Mutating a nanobody against a bacterial transcriptional regulator

The target was a putative transcriptional regulator from Verrucomicrobiota, possibly just one domain of it.

Target sequence: MPESPAKSPRPPSNVSGPMIRKLREARDWSQSDLAAKCQLAGWDVGRDIIARIEGKIRLVRDSELITLAEVFGVTPNELLPIKQCHGR

Starting nanobody: QVQLQESGGGLVQAGGSLRLSCAASGTIGTIISSGWYRQAPGKEREFVAAIRVDGSTNYADSVKGRFTISRDNAKNTVYLQMNSLKPEDTAVYYCAVLYYDGELGYLPVYWGQGTQVTVSS

Predicted starting complex, target first:
């Protein structure tokens, strides 16, 4: 029986990628469609970089997160995994 | 709903100039950004230039210094001035607009039909 090599998971480069993918897919946009919207909004990003962001292997700058929020029509908080406050 | 009509394409010798126009009609929302894309045969569509409502612009590296995007708000028209044209600029050029539509809650993009630009060597 072969021994599987143990490998520590690499830490993700962003936390917003999964929600970006979810919102894009909910709107039936391709990654190229999202890239075009971002390019028109002033962020010259290609489909390959969108894919890396969604896969959590590329950092997302705060300015880039703002652009994505505008393109999706959401607040930046909606792109982040934010927990509810404790008792209030 | 939104209709975009490109014009100004044609055949030009290398080193020459063309000015493309894209007129928007049927508009019911607010244009946030207008831009140009191009597609050569057998290649993917590529970004060329965009101009936003605040007047800021961005360009693909391959066209910086040669192409200028501008807009006439009274005519709902965006322009692409293309100088120092090269054979590799040969493509169908598409205009695109990014709209704010309060009903959708996101920003749709509308595309033109395209205009052919051919640069002979």
């Amino acid at each position: 029986m072969p021994e599987s090599p143990a490998k520590s998971p690499r830490p993700p480069s962003n936390v917003s990628g999964p929600m970006i993918r979810k919102l894009r897919e909910a709107r039936d946009w391709s990654q190229s469609d999202l890239a075009a919207k971002c390019q028109l909004a002033g962020w010259d990003v290609g489909r390959d970089i969108i894919a890396r962001i969604e896969g959590k292997i590329r950092l997302v700058r705060d300015s880039e997160l703002i652009t994505l929020a505008e393109v999706f029509g959401v607040t930046p908080n909606e792109l982040l995994p934010i927990k509810q406050c404790h008792g209030r | 709903q939104v209709q975009l009509q490109e014009s100004g394409g044609g055949l030009v010798q290398a080193g020459g100039s063309l000015r493309l126009s894209c007129a928007a009609s049927g508009t019911i929302g607010t244009i946030i950004s207008s831009g140009w894309y191009r597609q050569a045969p057998g290649k993917e569509r590529e970004f060329v230039a965009a101009i936003r409502v605040d007047g800021s612009t961005n360009y693909a590296d391959s066209v910086k210094g040669r192409f200028t995007i501008s807009r006439d708000n009274a005519k709902n028209t965006v322009y692409l001035q293309m100088n120092s044209l090269k054979p590799e600029d040969t493509a169908v050029y598409y205009c695109a607009v990014l709209y704010y539509d309060g009903e959708l809650g996101y920003l749709p993009v509308y595309w033109g039909q395209g205009t052919q630009v051919t640069v002979s060597s």

All structures and changes in binding described here were predicted by computation, and none was measured. Residues are numbered sequentially along each chain, not by an antibody scheme.

The starting design sat over the end of a target helix, where binder residues Ser33, Tyr37, Ala50, Ala96, Leu98 and Val109 surrounded target Leu40. Binder Tyr37 hydrogen-bonded to target Gln39 and the backbone of Ala36, while binder Phe47, Arg52 and Asn58 lay along the target stretch from Gln39 to Asp44. In CDR3, Tyr106 rested on target Trp29, and the backbone of Leu107 hydrogen-bonded to target Lys37 and Val71. Each variant was made from, and compared with, the best design so far, called the working design.

1. Binder Arg52 to Tyr and Gly105 to Thr scored far below the starting design. Arg52 had lain against target Ala41 and Gly42, and Gly105 had grazed target Phe72 and Gly73. The variant could not be placed reliably. A rigid ring may fit the helix end less well than flexible arginine, or CDR3 may have needed glycine's freedom.

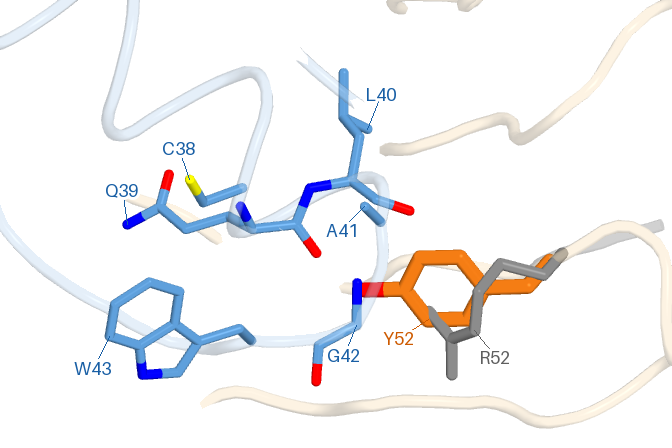
Arg52 to Tyr, laid onto the earlier pose near target Leu40, Ala41 and Gly42, with the old side chain gray, the new one orange and target residues blue. Throughout, dashed lines are the polar contacts of just the one model drawn; some don't hold up in repeat predictions, and the text doesn't count them.

2. Binder Tyr59 to Asp and Tyr106 to Met left predicted binding about the same. Position 59 only brushed target Asp44 in either form, and methionine took over the contact with target Trp29, suggesting that an aromatic ring was not essential there. Neither mutation was kept.

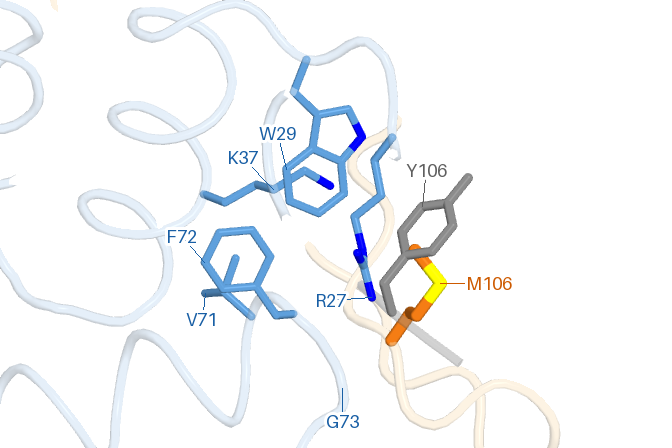
Tyr106 to Met, with target Arg27, Trp29 and Phe72.

3. With binder Leu98 to Tyr and Val109 to Pro, predicted binding was far weaker. Both original side chains had pressed against target Lys37 and Leu40, and Leu98 also reached Ala41. No dependable pose emerged. Tyrosine may have crowded this hydrophobic cluster, and proline may have distorted the backbone beside it.

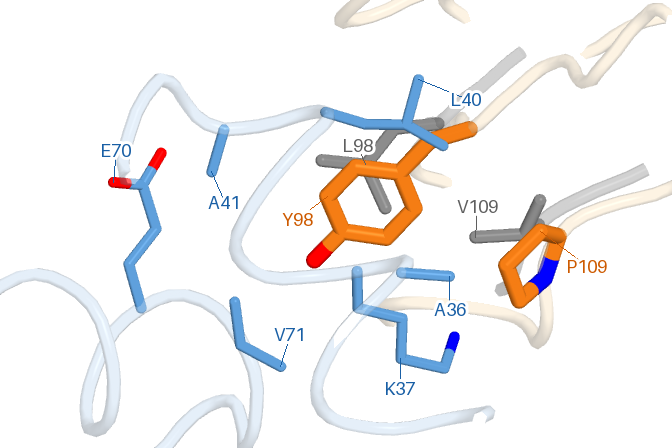
Leu98 to Tyr and Val109 to Pro, with target Lys37, Leu40 and Ala41.

4. Binder Leu98 to Phe and Tyr106 to Leu underperformed in silico. Their predecessors had covered the target's Leu40 patch and Trp29, respectively, but the new pose was uncertain. Since position 106 had accepted methionine, the ring at 98 was the likelier problem, though leucine at 106 could also have contributed.

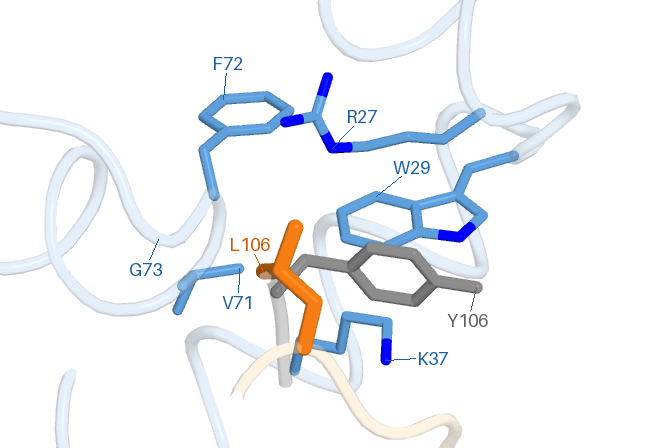
Tyr106 to Leu, with target Arg27, Trp29 and Phe72.

5. Binder Arg52 to His and Asn58 to Gln scored far below the working design. Both original residues had contacted target Gly42, and Asn58 had hydrogen-bonded to the backbone of target Gln39. The variant had no trustworthy placement. Histidine lacks arginine's reach, and glutamine's extra carbon may have misaligned that bond.

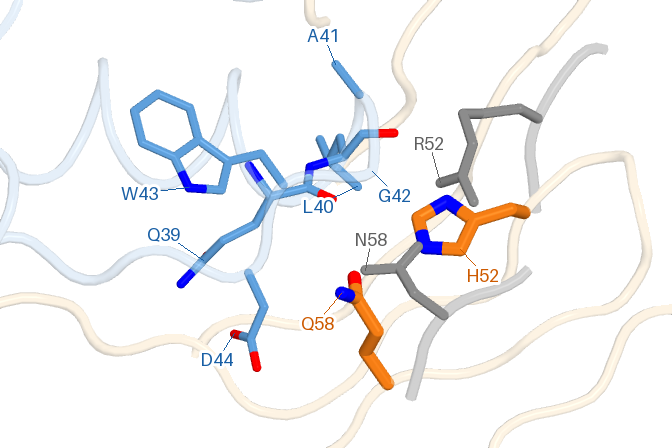
Arg52 to His and Asn58 to Gln, with target Gln39, Ala41 and Gly42.

6. Binder Asn58 to Ser and Val109 to Ala made predicted binding much weaker. The binding mode was unresolved, but both mutations shortened a contacting side chain. Serine may have fallen short of the target's Gln39 backbone, and alanine would offer less nonpolar surface to target Lys37 and Leu40.

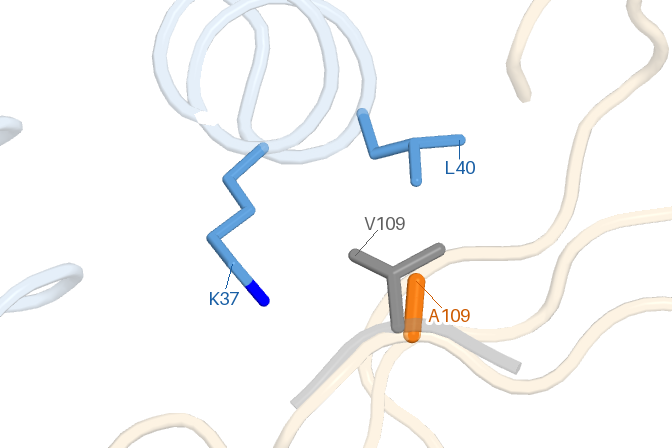
Val109 to Ala, with target Lys37 and Leu40.

7. Binder Ser33 to Gly and Val109 to Ile outperformed the working design in silico. Isoleucine kept valine's contacts with target Lys37 and Leu40 and added Ala36, while glycine gave up serine's hydrogen bond to the Leu40 backbone. Binder Arg45 gained a salt bridge to target Asp33, and binder Arg52 gained one to Asp44 plus a hydrogen bond to the Gln39 backbone. Binder Tyr37 lost its bond to Ala36, and both it and Ala50 lost contact with Leu40. Fuller packing at 109 plausibly helped, although neither mutation was tested alone. Both were carried forward.

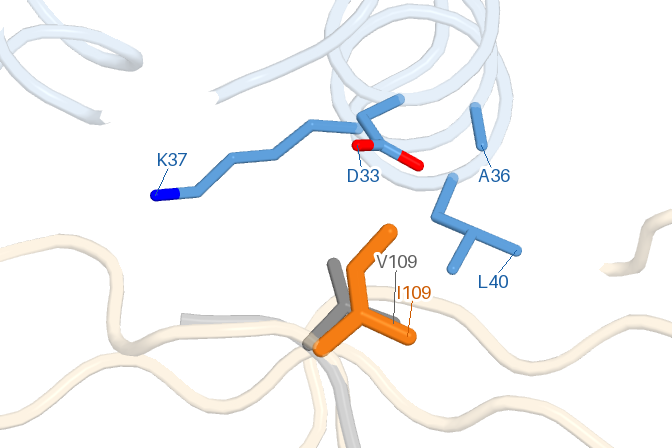
Val109 to Ile, with target Ala36, Lys37 and Leu40.

8. Binder Gly33 to Pro and Ile109 to Pro underperformed by a wide margin in silico. Gly33 had been just within reach of target Leu40, and Ile109 had covered Ala36, Lys37 and Leu40. No convincing complex was found. Proline restricts the backbone and removes an amide hydrogen, which may have disturbed either side of the Leu40 pocket.

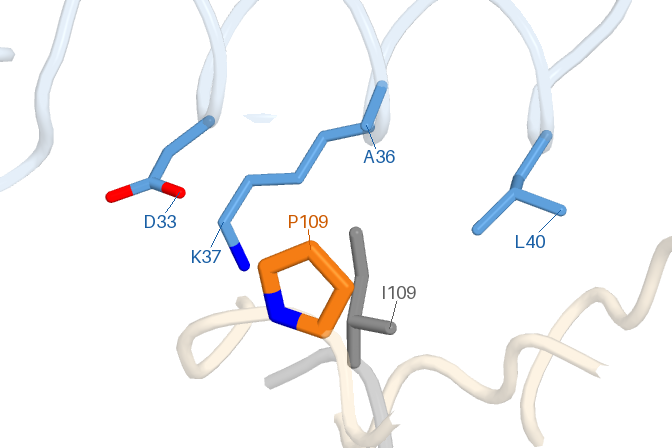
Ile109 to Pro, with target Ala36, Lys37 and Leu40.

9. Predicted binding was stronger with binder Leu107 to Ala and Pro108 to Val. Ala107 kept the backbone hydrogen bond to target Lys37 and, in a shifted pose, both nestled against target Val71 and bonded to its backbone. Position 108 still only skimmed Lys37. Binder Ile32 gained contacts with target Ala41 and Glu70, and Tyr37 recovered its bond to Ala36, while the new polar contacts of Arg45 and Arg52 from variant 7 disappeared. A smaller side chain beside a less constrained backbone may have let CDR3 settle better. The variant became the working design.

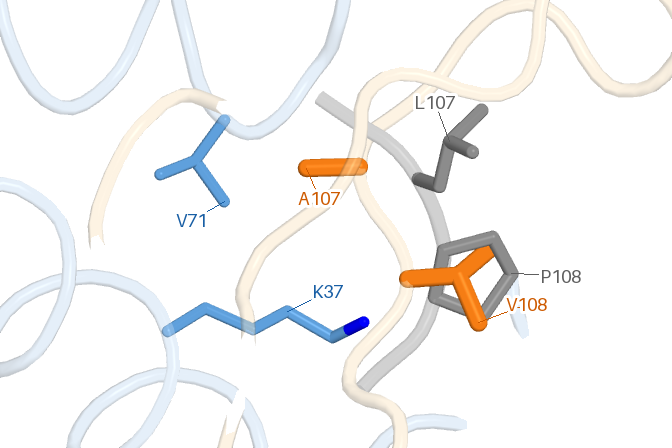
Leu107 to Ala and Pro108 to Val, with target Lys37 and Val71.

10. Binder Ile32 to His and Tyr106 to Phe scored below the working design. Phenylalanine preserved the contacts that tyrosine now made with target Arg27, Trp29 and Phe72. Histidine lost isoleucine's hold on target Ala41 and Glu70 and only grazed Leu40. That pointed to position 32, though the missing hydroxyl at 106 might also have mattered.

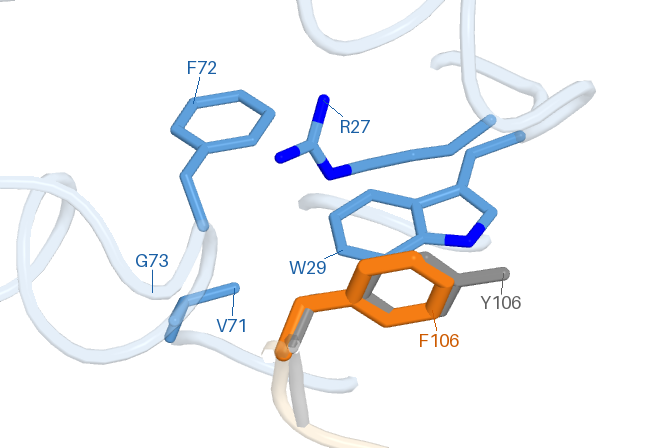
Tyr106 to Phe, with target Arg27, Trp29 and Phe72.

11. Binder Ile32 to Pro and Arg52 to Pro gave far weaker predicted binding. Ile32 had contacted target Ala41 and Glu70, and Arg52 had contacted Ala41 and Gly42. The variant's position was uncertain. Two prolines probably stripped cover from Ala41 and may have reshaped CDR1 and CDR2.

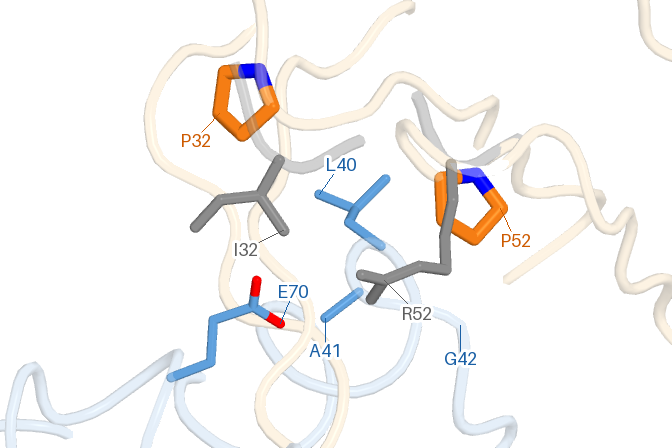
Arg52 to Pro and Ile32 to Pro, laid onto the earlier pose near target Ala41, Gly42 and Glu70.

12. Binder Gly35 to Phe and Leu98 to Trp fell far below the working design in silico. Gly35 had sat just beside target Leu40, and Leu98 had fitted against Lys37, Leu40 and Ala41. No reliable arrangement emerged, perhaps because two large rings filled the space that Leu40 needed. Like the earlier variants with an aromatic residue at 98, this one was set aside.

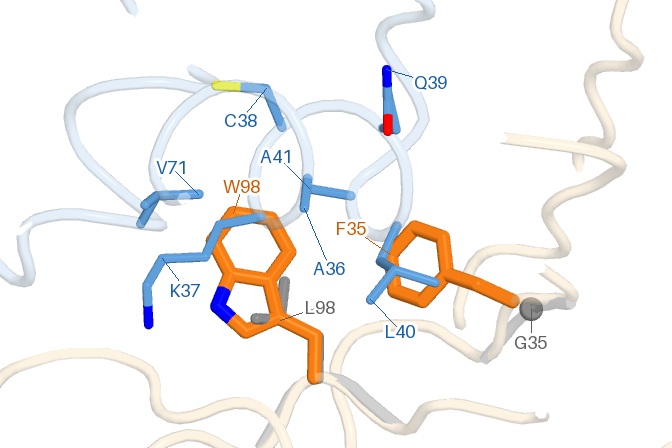
Leu98 to Trp and Gly35 to Phe, laid onto the earlier pose near target Lys37, Leu40 and Ala41.

13. For binder Gly35 to Ala and Ile109 to Glu, predicted binding was much weaker. Alanine made fuller contact with target Leu40, and glutamate formed a salt bridge with target Lys37 while still touching Leu40. However, position 109 lost Ala36, binder Tyr37 lost its bond to Ala36, and binder Ala50 lost a contact with Leu40 that it had regained. Placing a charge against leucine may have cost more than the salt bridge returned, or the added methyl at 35 may have nudged Leu40 out of place.

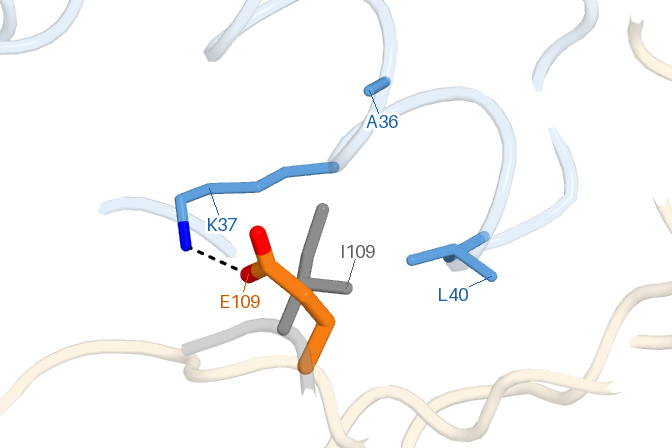
Ile109 to Glu, with target Ala36, Lys37 and Leu40.

14. Binder Gly33 to Leu and Tyr100 to Arg scored far lower than the working design. The original residues had made only glancing contact with target Leu40 and Gly73, respectively, and the variant could not be positioned with confidence. Leucine may have been too bulky where serine and glycine had fitted, but an effect of the arginine could not be excluded.

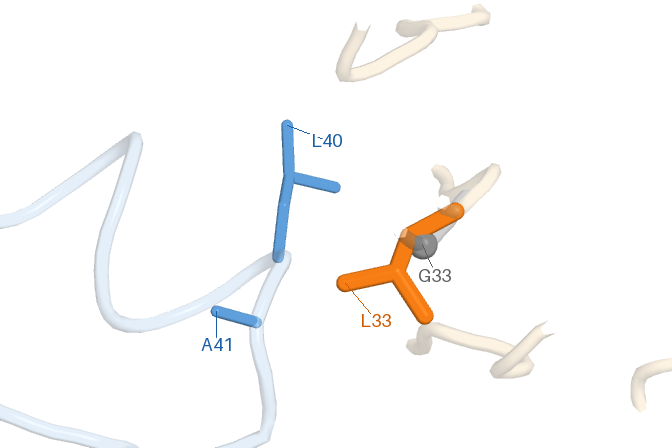
Gly33 to Leu, with target Leu40 and Ala41.

15. Binder Ile28 to Gly and Val53 to Tyr scored above the working design. Position 28 had no lasting target contact before or after, and Tyr53 added only a light touch on target Glu70. These contacts did not explain the gain, which may have come indirectly from loop shape. Both mutations were kept.

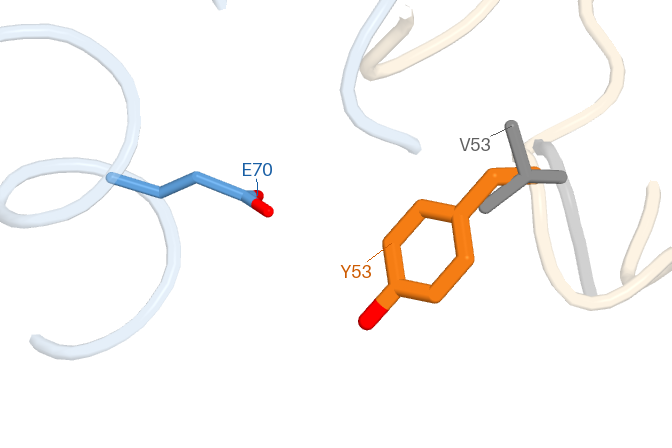
Val53 to Tyr, with target Glu70.

16. Binder Gly105 to Lys and Ala107 to Tyr heavily underperformed in silico. Lysine, like glycine, only brushed target Phe72 and Gly73. Tyrosine kept the backbone bonds to target Lys37 and Val71 and added contact with Glu70, but binder Ile32 lost target Ala41. These modest changes did not account for so large a drop. Bulk at 107 or the loss of glycine at 105 may have strained the loop.

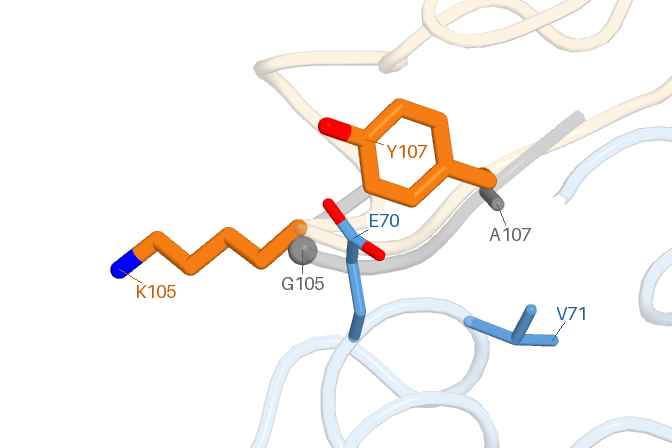
Ala107 to Tyr and Gly105 to Lys, with target Glu70 and Val71.

The best design overall was variant 15, which scored far above the start and had a confidently predicted interface. It carried Ile28 to Gly, Ser33 to Gly, Val53 to Tyr, Leu107 to Ala, Pro108 to Val and Val109 to Ile. In this complex, binder Arg52 also hydrogen-bonded to the backbone of target Ala41 and formed a salt bridge with Glu70.

Final nanobody: QVQLQESGGGLVQAGGSLRLSCAASGTGGTIIGSGWYRQAPGKEREFVAAIRYDGSTNYADSVKGRFTISRDNAKNTVYLQMNSLKPEDTAVYYCAVLYYDGELGYAVIYWGQGTQVTVSS

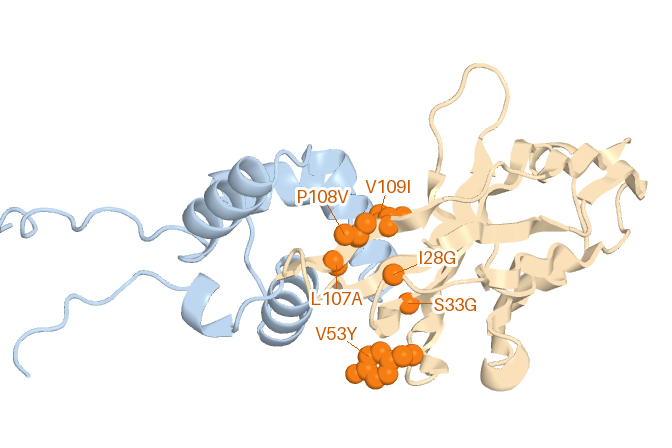
The whole final complex, with the target pale blue, the binder pale orange and side chains that differ from the start as orange spheres.

Because mutations came in pairs, preferences at single positions remain inferences. Above all, the predictions favor a snug, largely nonpolar pocket for target Leu40, built from binder Tyr37, Ala50, Ala96, Leu98 and Ile109, with glycines at 33 and 35 leaving room. Around it, they favor Tyr37 and Phe47 against target Gln39, a branched hydrophobic residue at 32 and arginine at 52 against target Ala41 and Glu70, and tyrosine or perhaps another sizeable nonpolar residue at 106 over target Trp29. At 107 they favor a small residue, followed by valine, with its backbone bonded to target Lys37 and Val71. They disfavor aromatic rings at 98, bulk at 33 or 35, replacement of Arg52 or Gly105, a shortened or charged side chain at 109, and proline at 32, 33, 52 or 109.